# Reshaping a minibinder against a Fibrobacter DUF4258 protein

The binder covered a patch of short helices and loops on its target, a DUF4258 domain-containing protein from an unclassified Fibrobacter. Aromatic and aliphatic side chains lay there among charged ones.

Target sequence: MEYFTEHAMKRLAQRQIDKRLVLLCQKYGKRVRTNHGRYLLRKEDVPHYELIGASPALKSHVEKQLPICCVFDGEDGCITAFRVNNRINKTRS

Starting 91-residue binder: SEEELRELLREARRVLRALDRGEPVSIEDVVKIIKLEIRLPIVEGVPSSRLLEYIKYLESLAKKDEKKFRKHARQQMKLIIRMTKKKLAKQ

This is the structural model for those sequences.
């Protein structure tokens, strides 16, 4: 991924979404079939090997900020991202 | 190569089916599949050293915690299947 739009950066800050989670969504996110360019990343979609050696902050954000939906401009850029409804993330315990 | 990607897909599916059916799955089978994944990058930006570390983690789980081993193995097989299919579609 090459860039974040100015709009995307503002939304990440407003919505308290770590940019690194958006990068994980580009790699591992699942396409939302009813929307163009939208990808869903849930906590269970993050492979364990991405967490090996990850900072405590990133591990915490994986636990607390997911799931997210990201909108990408092809493979090159992120247009926006937002948190998804807690009903989807029922495996919190 | 495309043939190697098809082999990876076939093997990952076989192990996933065994896991889902509750059948025995050896750590050796899982390691063999991940070593094939290392030769065939299916996700950009994942260094082979990270996957080698993951193999060591899975080997430890297979000795200490069979349920957790099966959980992580299942997650890995599903990821391999999805990413390999995606790469084959680009061929």
């Amino acid at each position: 991924m090459e860039y974040f739009t100015e709009h995307a950066m503002k939304r990440l800050a407003q919505r308290q979404i770590d940019k690194r989670l958006v990068l994980l969504c580009q790699k591992y996110g699942k396409r939302v079939r009813t929307n163009h360019g939208r990808y869903l990343l849930r906590k269970e979609d993050v492979p364990h090997y991405e967490l090996i050696g990850a900072s405590p902050a990133l591990k915490s954000h994986v636990e607390k900020q997911l799931p997210i939906c990201c909108v990408f401009d092809g493979e090159d850029g992120c247009i926006t991202a937002f948190r998804v409804n807690n009903r989807i993330n029922k495996t919190r315990s | 190569s495309e043939e190697e990607l098809r082999e990876l897909l076939r093997e990952a599916r076989r192990v996933l089916r065994a896991l889902d059916r509750g059948e025995p799955v050896s750590i050796e089978d899982v390691v063999k599949i991940i070593k094939l994944e290392i030769r065939l990058p299916i996700v950009e930006g994942v260094p082979s050293s990270r996957l080698l570390e993951y193999i060591k983690y899975l080997e430890s789980l297979a000795k200490k915690d069979e349920k957790k081993f099966r959980k992580h193995a299942r997650q890995q097989m599903k990821l391999i299947i999805r990413m390999t299919k995606k790469k084959l579609a680009k061929q």

The patch comprised the target's Lys27 to Lys30, Glu44 to Glu50, and Ile52. Every structure and effect on binding described here was computed, not measured. Each candidate was made by swapping residues of the running best binder, initially the starting design.

## 1. Binder positions 53 and 83

With Glu53 to Leu and Met83 to Ser, the complex was predicted to be looser than with the running best. Glu53 had only grazed the target's Ile52, while Met83 had rested on its Tyr28. Serine may have been too small to cover that ring, but the candidate had no reliable pose to confirm this.

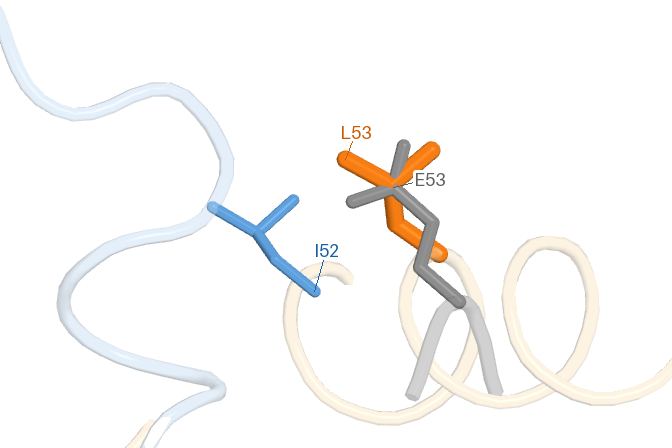
Glu53 to Leu near the target's Ile52, with the old side chain gray, the new one orange and target residues blue. Dashes in these pictures mark polar contacts in a single prediction; the text goes by what most predictions agree on, which may be fewer bonds.

## 2. Binder positions 54, 75 and 82

Tyr54 to Leu, Gln75 to Tyr and Arg82 to Phe seemed to leave predicted affinity far lower. Tyr54 had lain against the target's His48, Tyr49 and Ile52, whereas Gln75 made only glancing contacts. Arg82 had hydrogen-bonded to the target's Tyr28 backbone, which a phenylalanine side chain cannot do. No dependable pose emerged.

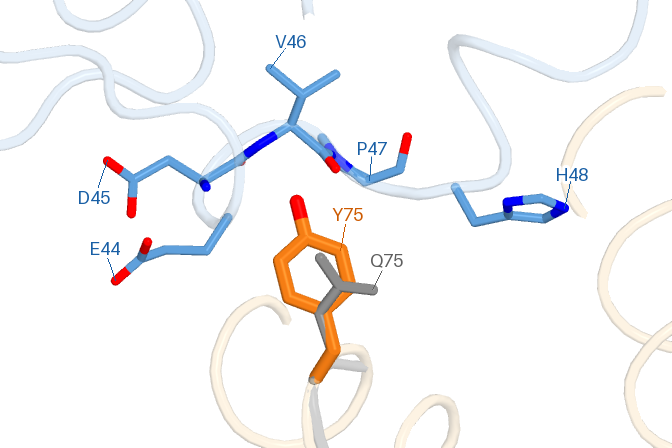
Gln75 to Tyr, laid onto the earlier design's pose, beside target residues Glu44 to His48.

## 3. Binder positions 46 and 72

When Val46 to Leu and His72 to Asn were applied, binding was expected to weaken. The binder's Val46 had touched the target's Tyr49, and His72 its His48. A longer leucine or smaller asparagine might have spoiled either fit, though the new placement was uncertain.

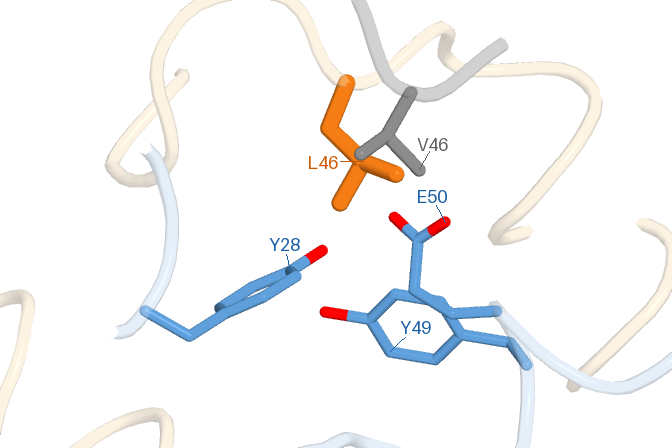
The binder's Val46 to Leu, with the target's Tyr28, Tyr49 and Glu50.

## 4. Binder positions 75 and 83

The candidate with Gln75 to Arg and Met83 to Phe was predicted to bind about as well as the running best. Arg75 gained a hydrogen bond to the target's Val46 backbone, and Phe83 took over methionine's contact with Tyr28. The binder's Gln76 and Leu79 lost touch with the target's Tyr49, perhaps offsetting the gain. Neither swap was kept.

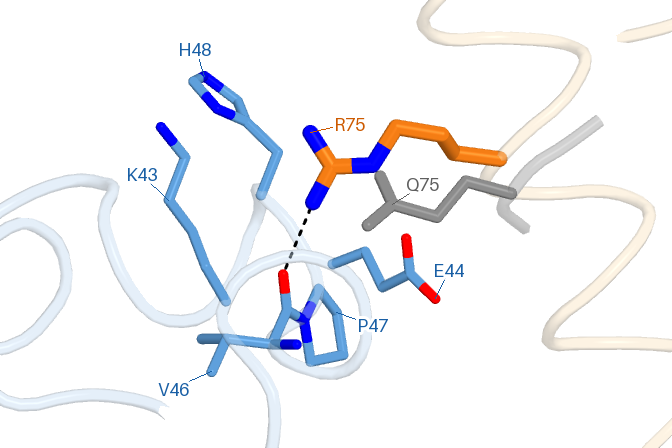
Gln75 to Arg near the target's Glu44, Val46, Pro47 and His48.

## 5. Binder positions 53 and 57

With Glu53 to Arg and Tyr57 to Arg, the modelled complex was about as tight as before. Arg53 settled against the target's Ile52, and Arg57 replaced ring packing on its His48 with a hydrogen bond. The exchange appeared even, and the running best stood.

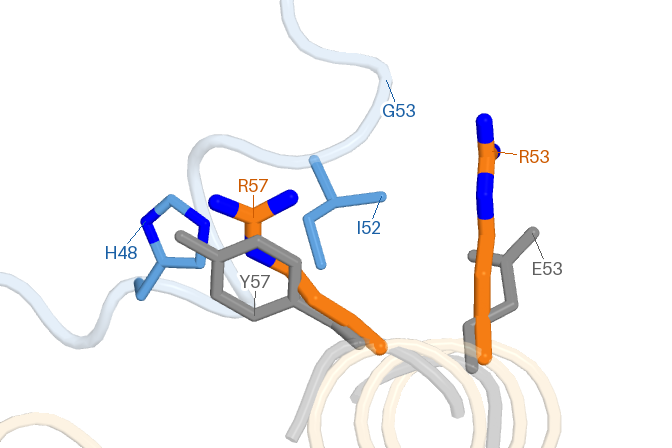
Tyr57 to Arg and Glu53 to Arg, with the target's His48, Ile52 and Gly53.

## 6. Binder positions 50 and 79

Arg50 to Leu with Leu79 to Phe lowered the computed affinity. Leucine could not reproduce Arg50's salt bridge to the target's Glu50. Leu79 had nestled among the target's Tyr28, Pro47 and Tyr49, where a ring may have been too bulky. Without a trustworthy pose, both explanations remained tentative.

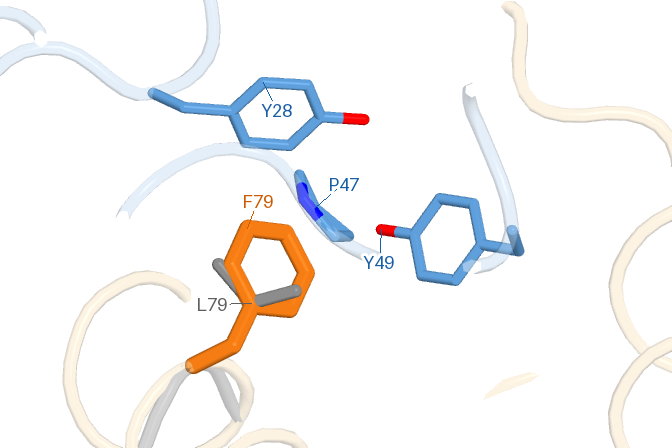
Leu79 to Phe, laid onto the earlier design's pose, among the target's Tyr28, Pro47 and Tyr49.

## 7. Binder positions 37, 50 and 54

On applying Glu37 to Gln, Arg50 to Lys and Tyr54 to Phe, binding was predicted to strengthen. Phe54 kept tyrosine's contacts with the target's His48, Tyr49 and Ile52, suggesting that the hydroxyl was dispensable. Lys50 gave up arginine's salt bridge but also its unfavorable closeness to the target's Lys27, and Gln37 newly brushed Tyr49. No swap could be credited alone; all three entered the running best.

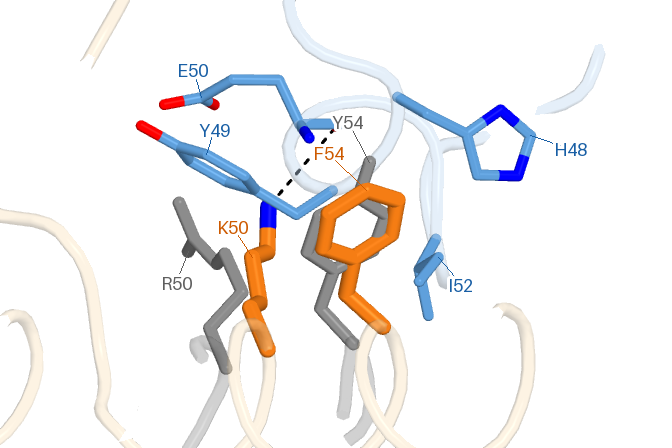
Tyr54 to Phe and Arg50 to Lys, with the target's His48, Tyr49, Glu50 and Ile52.

## 8. Binder positions 76 and 79

The candidate carrying Gln76 to Glu and Leu79 to Phe was expected to bind far less avidly. Both original residues had bordered the target's Tyr49, and no convincing pose was found without them. Phe79 had now appeared in two candidates predicted to be weaker, hinting at crowding there.

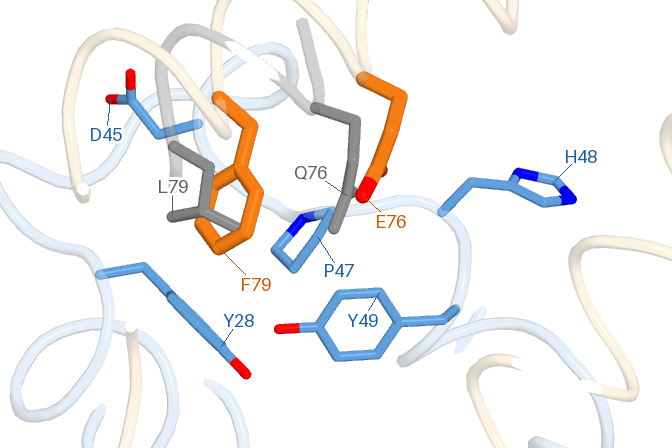
Leu79 to Phe and Gln76 to Glu, near the target's Tyr28, Pro47 and Tyr49.

## 9. Binder positions 72 and 75

With His72 to Arg and Gln75 to His, the complex was computed to be tighter. Arg72 stayed against the target's His48. Where Gln75 had held no steady contact, His75 lay on the target's Pro47 and hydrogen-bonded to its Glu44 backbone, plausibly anchoring this edge. The binder's Lys50 and Tyr57 also gained packing on the target's Tyr49 and Ile52, respectively. Both swaps were kept.

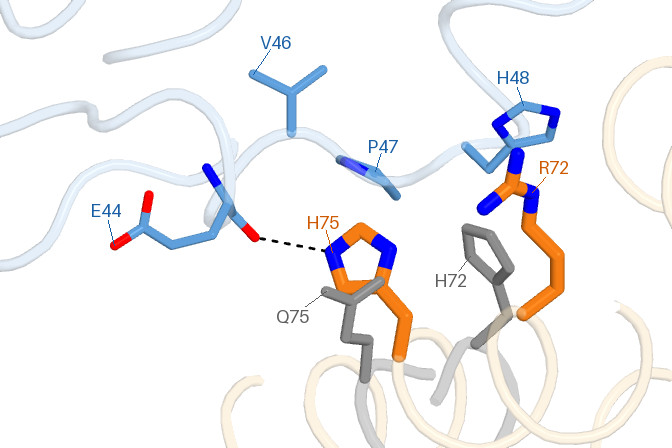
Gln75 to His and His72 to Arg, with the target's Glu44, Val46, Pro47 and His48.

## 10. Binder positions 76 and 83

Gln76 to Glu with Met83 to Phe appeared to raise predicted affinity, and both were carried forward. Each kept its target partner, Tyr49 and Tyr28 respectively, but the neighbors shifted. His75 and Arg82 gained hydrogen bonds to the backbone of the target's Val46 and Gly29, while Leu79 left both tyrosines for its Asp45. Neither swap had brought a gain in its earlier pairing, so context seemed to matter.

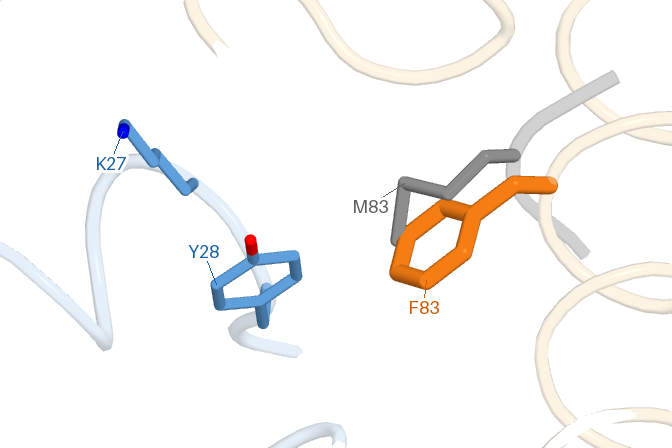
Met83 to Phe beside the target's Lys27 and Tyr28.

## 11. Binder positions 57 and 83

When Tyr57 to Arg and Phe83 to Tyr were introduced, binding was expected to weaken sharply. Arg57 kept the target's Ile52 but lost tyrosine's packing and hydrogen bond with His48. Tyr83 bonded to the target's Tyr28 backbone, and His75 to its His48, yet the binder's Arg72, His75 and Arg82 each lost a hydrogen bond. Since Arg57 had been tolerated earlier, the added hydroxyl or the changed surroundings may have been responsible.

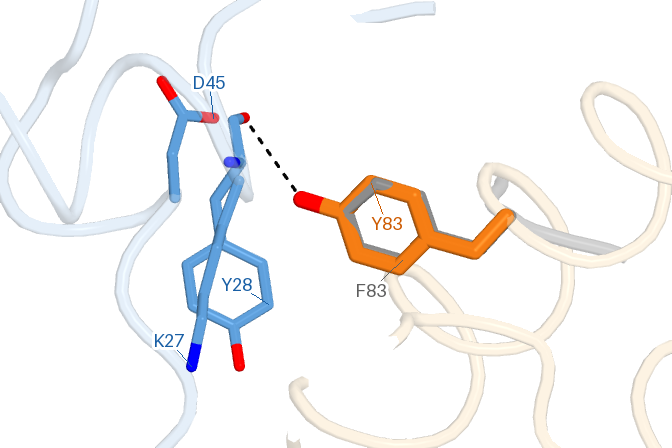
Phe83 to Tyr, with the target's Lys27, Tyr28 and Asp45.

## 12. Binder positions 51 and 57

The candidate with Leu51 to Lys and Tyr57 to Ser was predicted to bind less avidly. Lys51 still met the target's Tyr49, though it brought a charge to a nonpolar contact. Ser57 lost the target's His48 and scarcely reached Ile52, suggesting that it was too short.

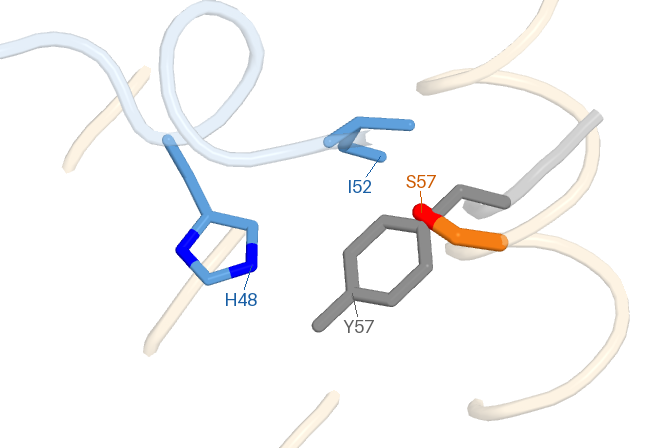
Tyr57 to Ser near the target's His48 and Ile52.

## 13. Binder positions 50 and 72

With Lys50 to Tyr and Arg72 to Asn, the predicted complex was far looser. In the running best, Lys50 had formed a salt bridge with the target's Glu50, and Arg72 had both touched and hydrogen-bonded to its His48. The swaps removed two long, positive side chains from an acidic neighborhood, a plausible cost, although the pose was unresolved.

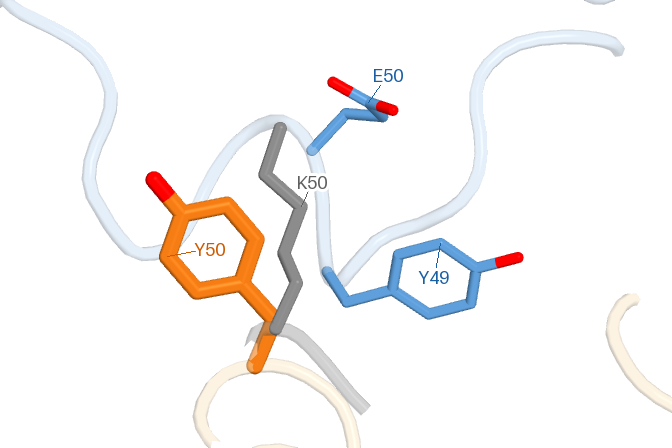
Lys50 to Tyr beside the target's Tyr49 and Glu50.

## 14. Binder positions 44 and 82

Glu44 to Met with Arg82 to Asn left computed affinity much lower. The binder's Glu44 had merely skimmed the target's Lys27. Arg82, despite lying near the target's positive Lys30, had bonded to its Tyr28 and Gly29 backbone and paired with Asp45. Asparagine probably could not span that network, but no credible pose showed the result.

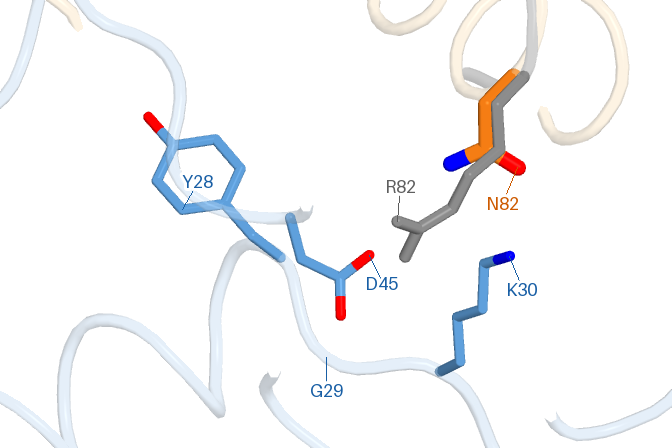
Arg82 to Asn, laid onto the earlier design's pose, with the target's Tyr28, Gly29, Lys30 and Asp45.

## 15. Binder positions 76 and 83

After Glu76 to Val and Phe83 to Met, binding was predicted to weaken greatly. Val76 still touched the target's Tyr49, but Met83 slipped off Tyr28. Leu79 regained both tyrosines, yet Lys50 lost its salt bridge, and Tyr57 and Arg72 their hydrogen bonds to the target's His48. The disturbance apparently spread across the interface.

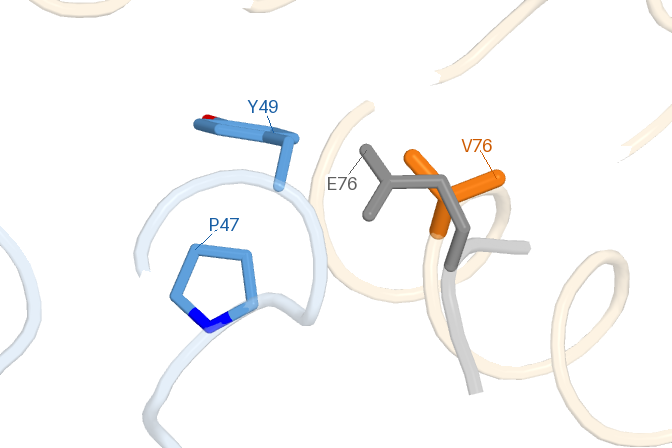
Glu76 to Val near the target's Pro47 and Tyr49.

## 16. Binder positions 44 and 76

The candidate with Glu44 to Val and Glu76 to Ala was expected to bind much less avidly. Val44, like glutamate, only brushed the target's Lys27, while Ala76 no longer held Tyr49. Lys50 lost that ring and its salt bridge, and His75 its bond to the target's Val46 backbone. A longer polar residue at 76 may have helped seat these contacts.

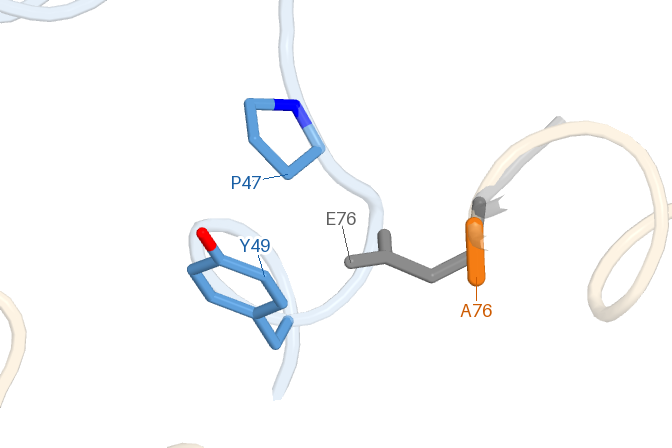
Glu76 to Ala near the target's Pro47 and Tyr49.

## The resulting design and what the target wants

The best design was candidate 10, predicted to bind far better than the start, with a confidently modelled interface. It carried Glu37 to Gln, Arg50 to Lys, Tyr54 to Phe, His72 to Arg, Gln75 to His, Gln76 to Glu and Met83 to Phe.

Final sequence: SEEELRELLREARRVLRALDRGEPVSIEDVVKIIKLQIRLPIVEGVPSSKLLEFIKYLESLAKKDEKKFRKRARHEMKLIIRFTKKKLAKQ

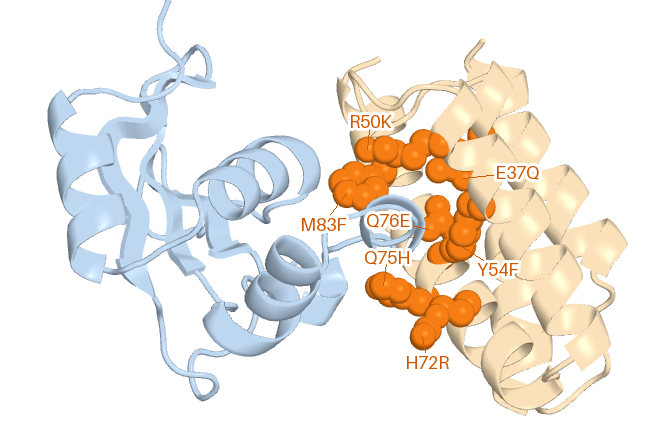
The final complex, with the target pale blue, the binder pale orange and side chains that differ from the start as orange spheres.

The predictions favored covering the target's His48, Tyr49 and Ile52 with aromatic rings at binder positions 54 and 57, supported by Val46 and Leu51. They favored phenylalanine at 83 against the target's Tyr28, leucine at 79 against its Pro47, and glutamate at 76 beside its Tyr49.

Around this packing, they favored polar side chains with reach: Lys50 for the target's Glu50, Arg72 for its His48, His75 for the backbone of its Glu44 and Val46, and Arg82 for its Asp45 and the backbone of Tyr28 and Gly29.

Swaps always came in groups, so the cautions remained inferences. The predictions argued against phenylalanine at 79, serine or tyrosine at 83, short side chains at 57, 72 or 76, and removing the positive charge at 50 or 82.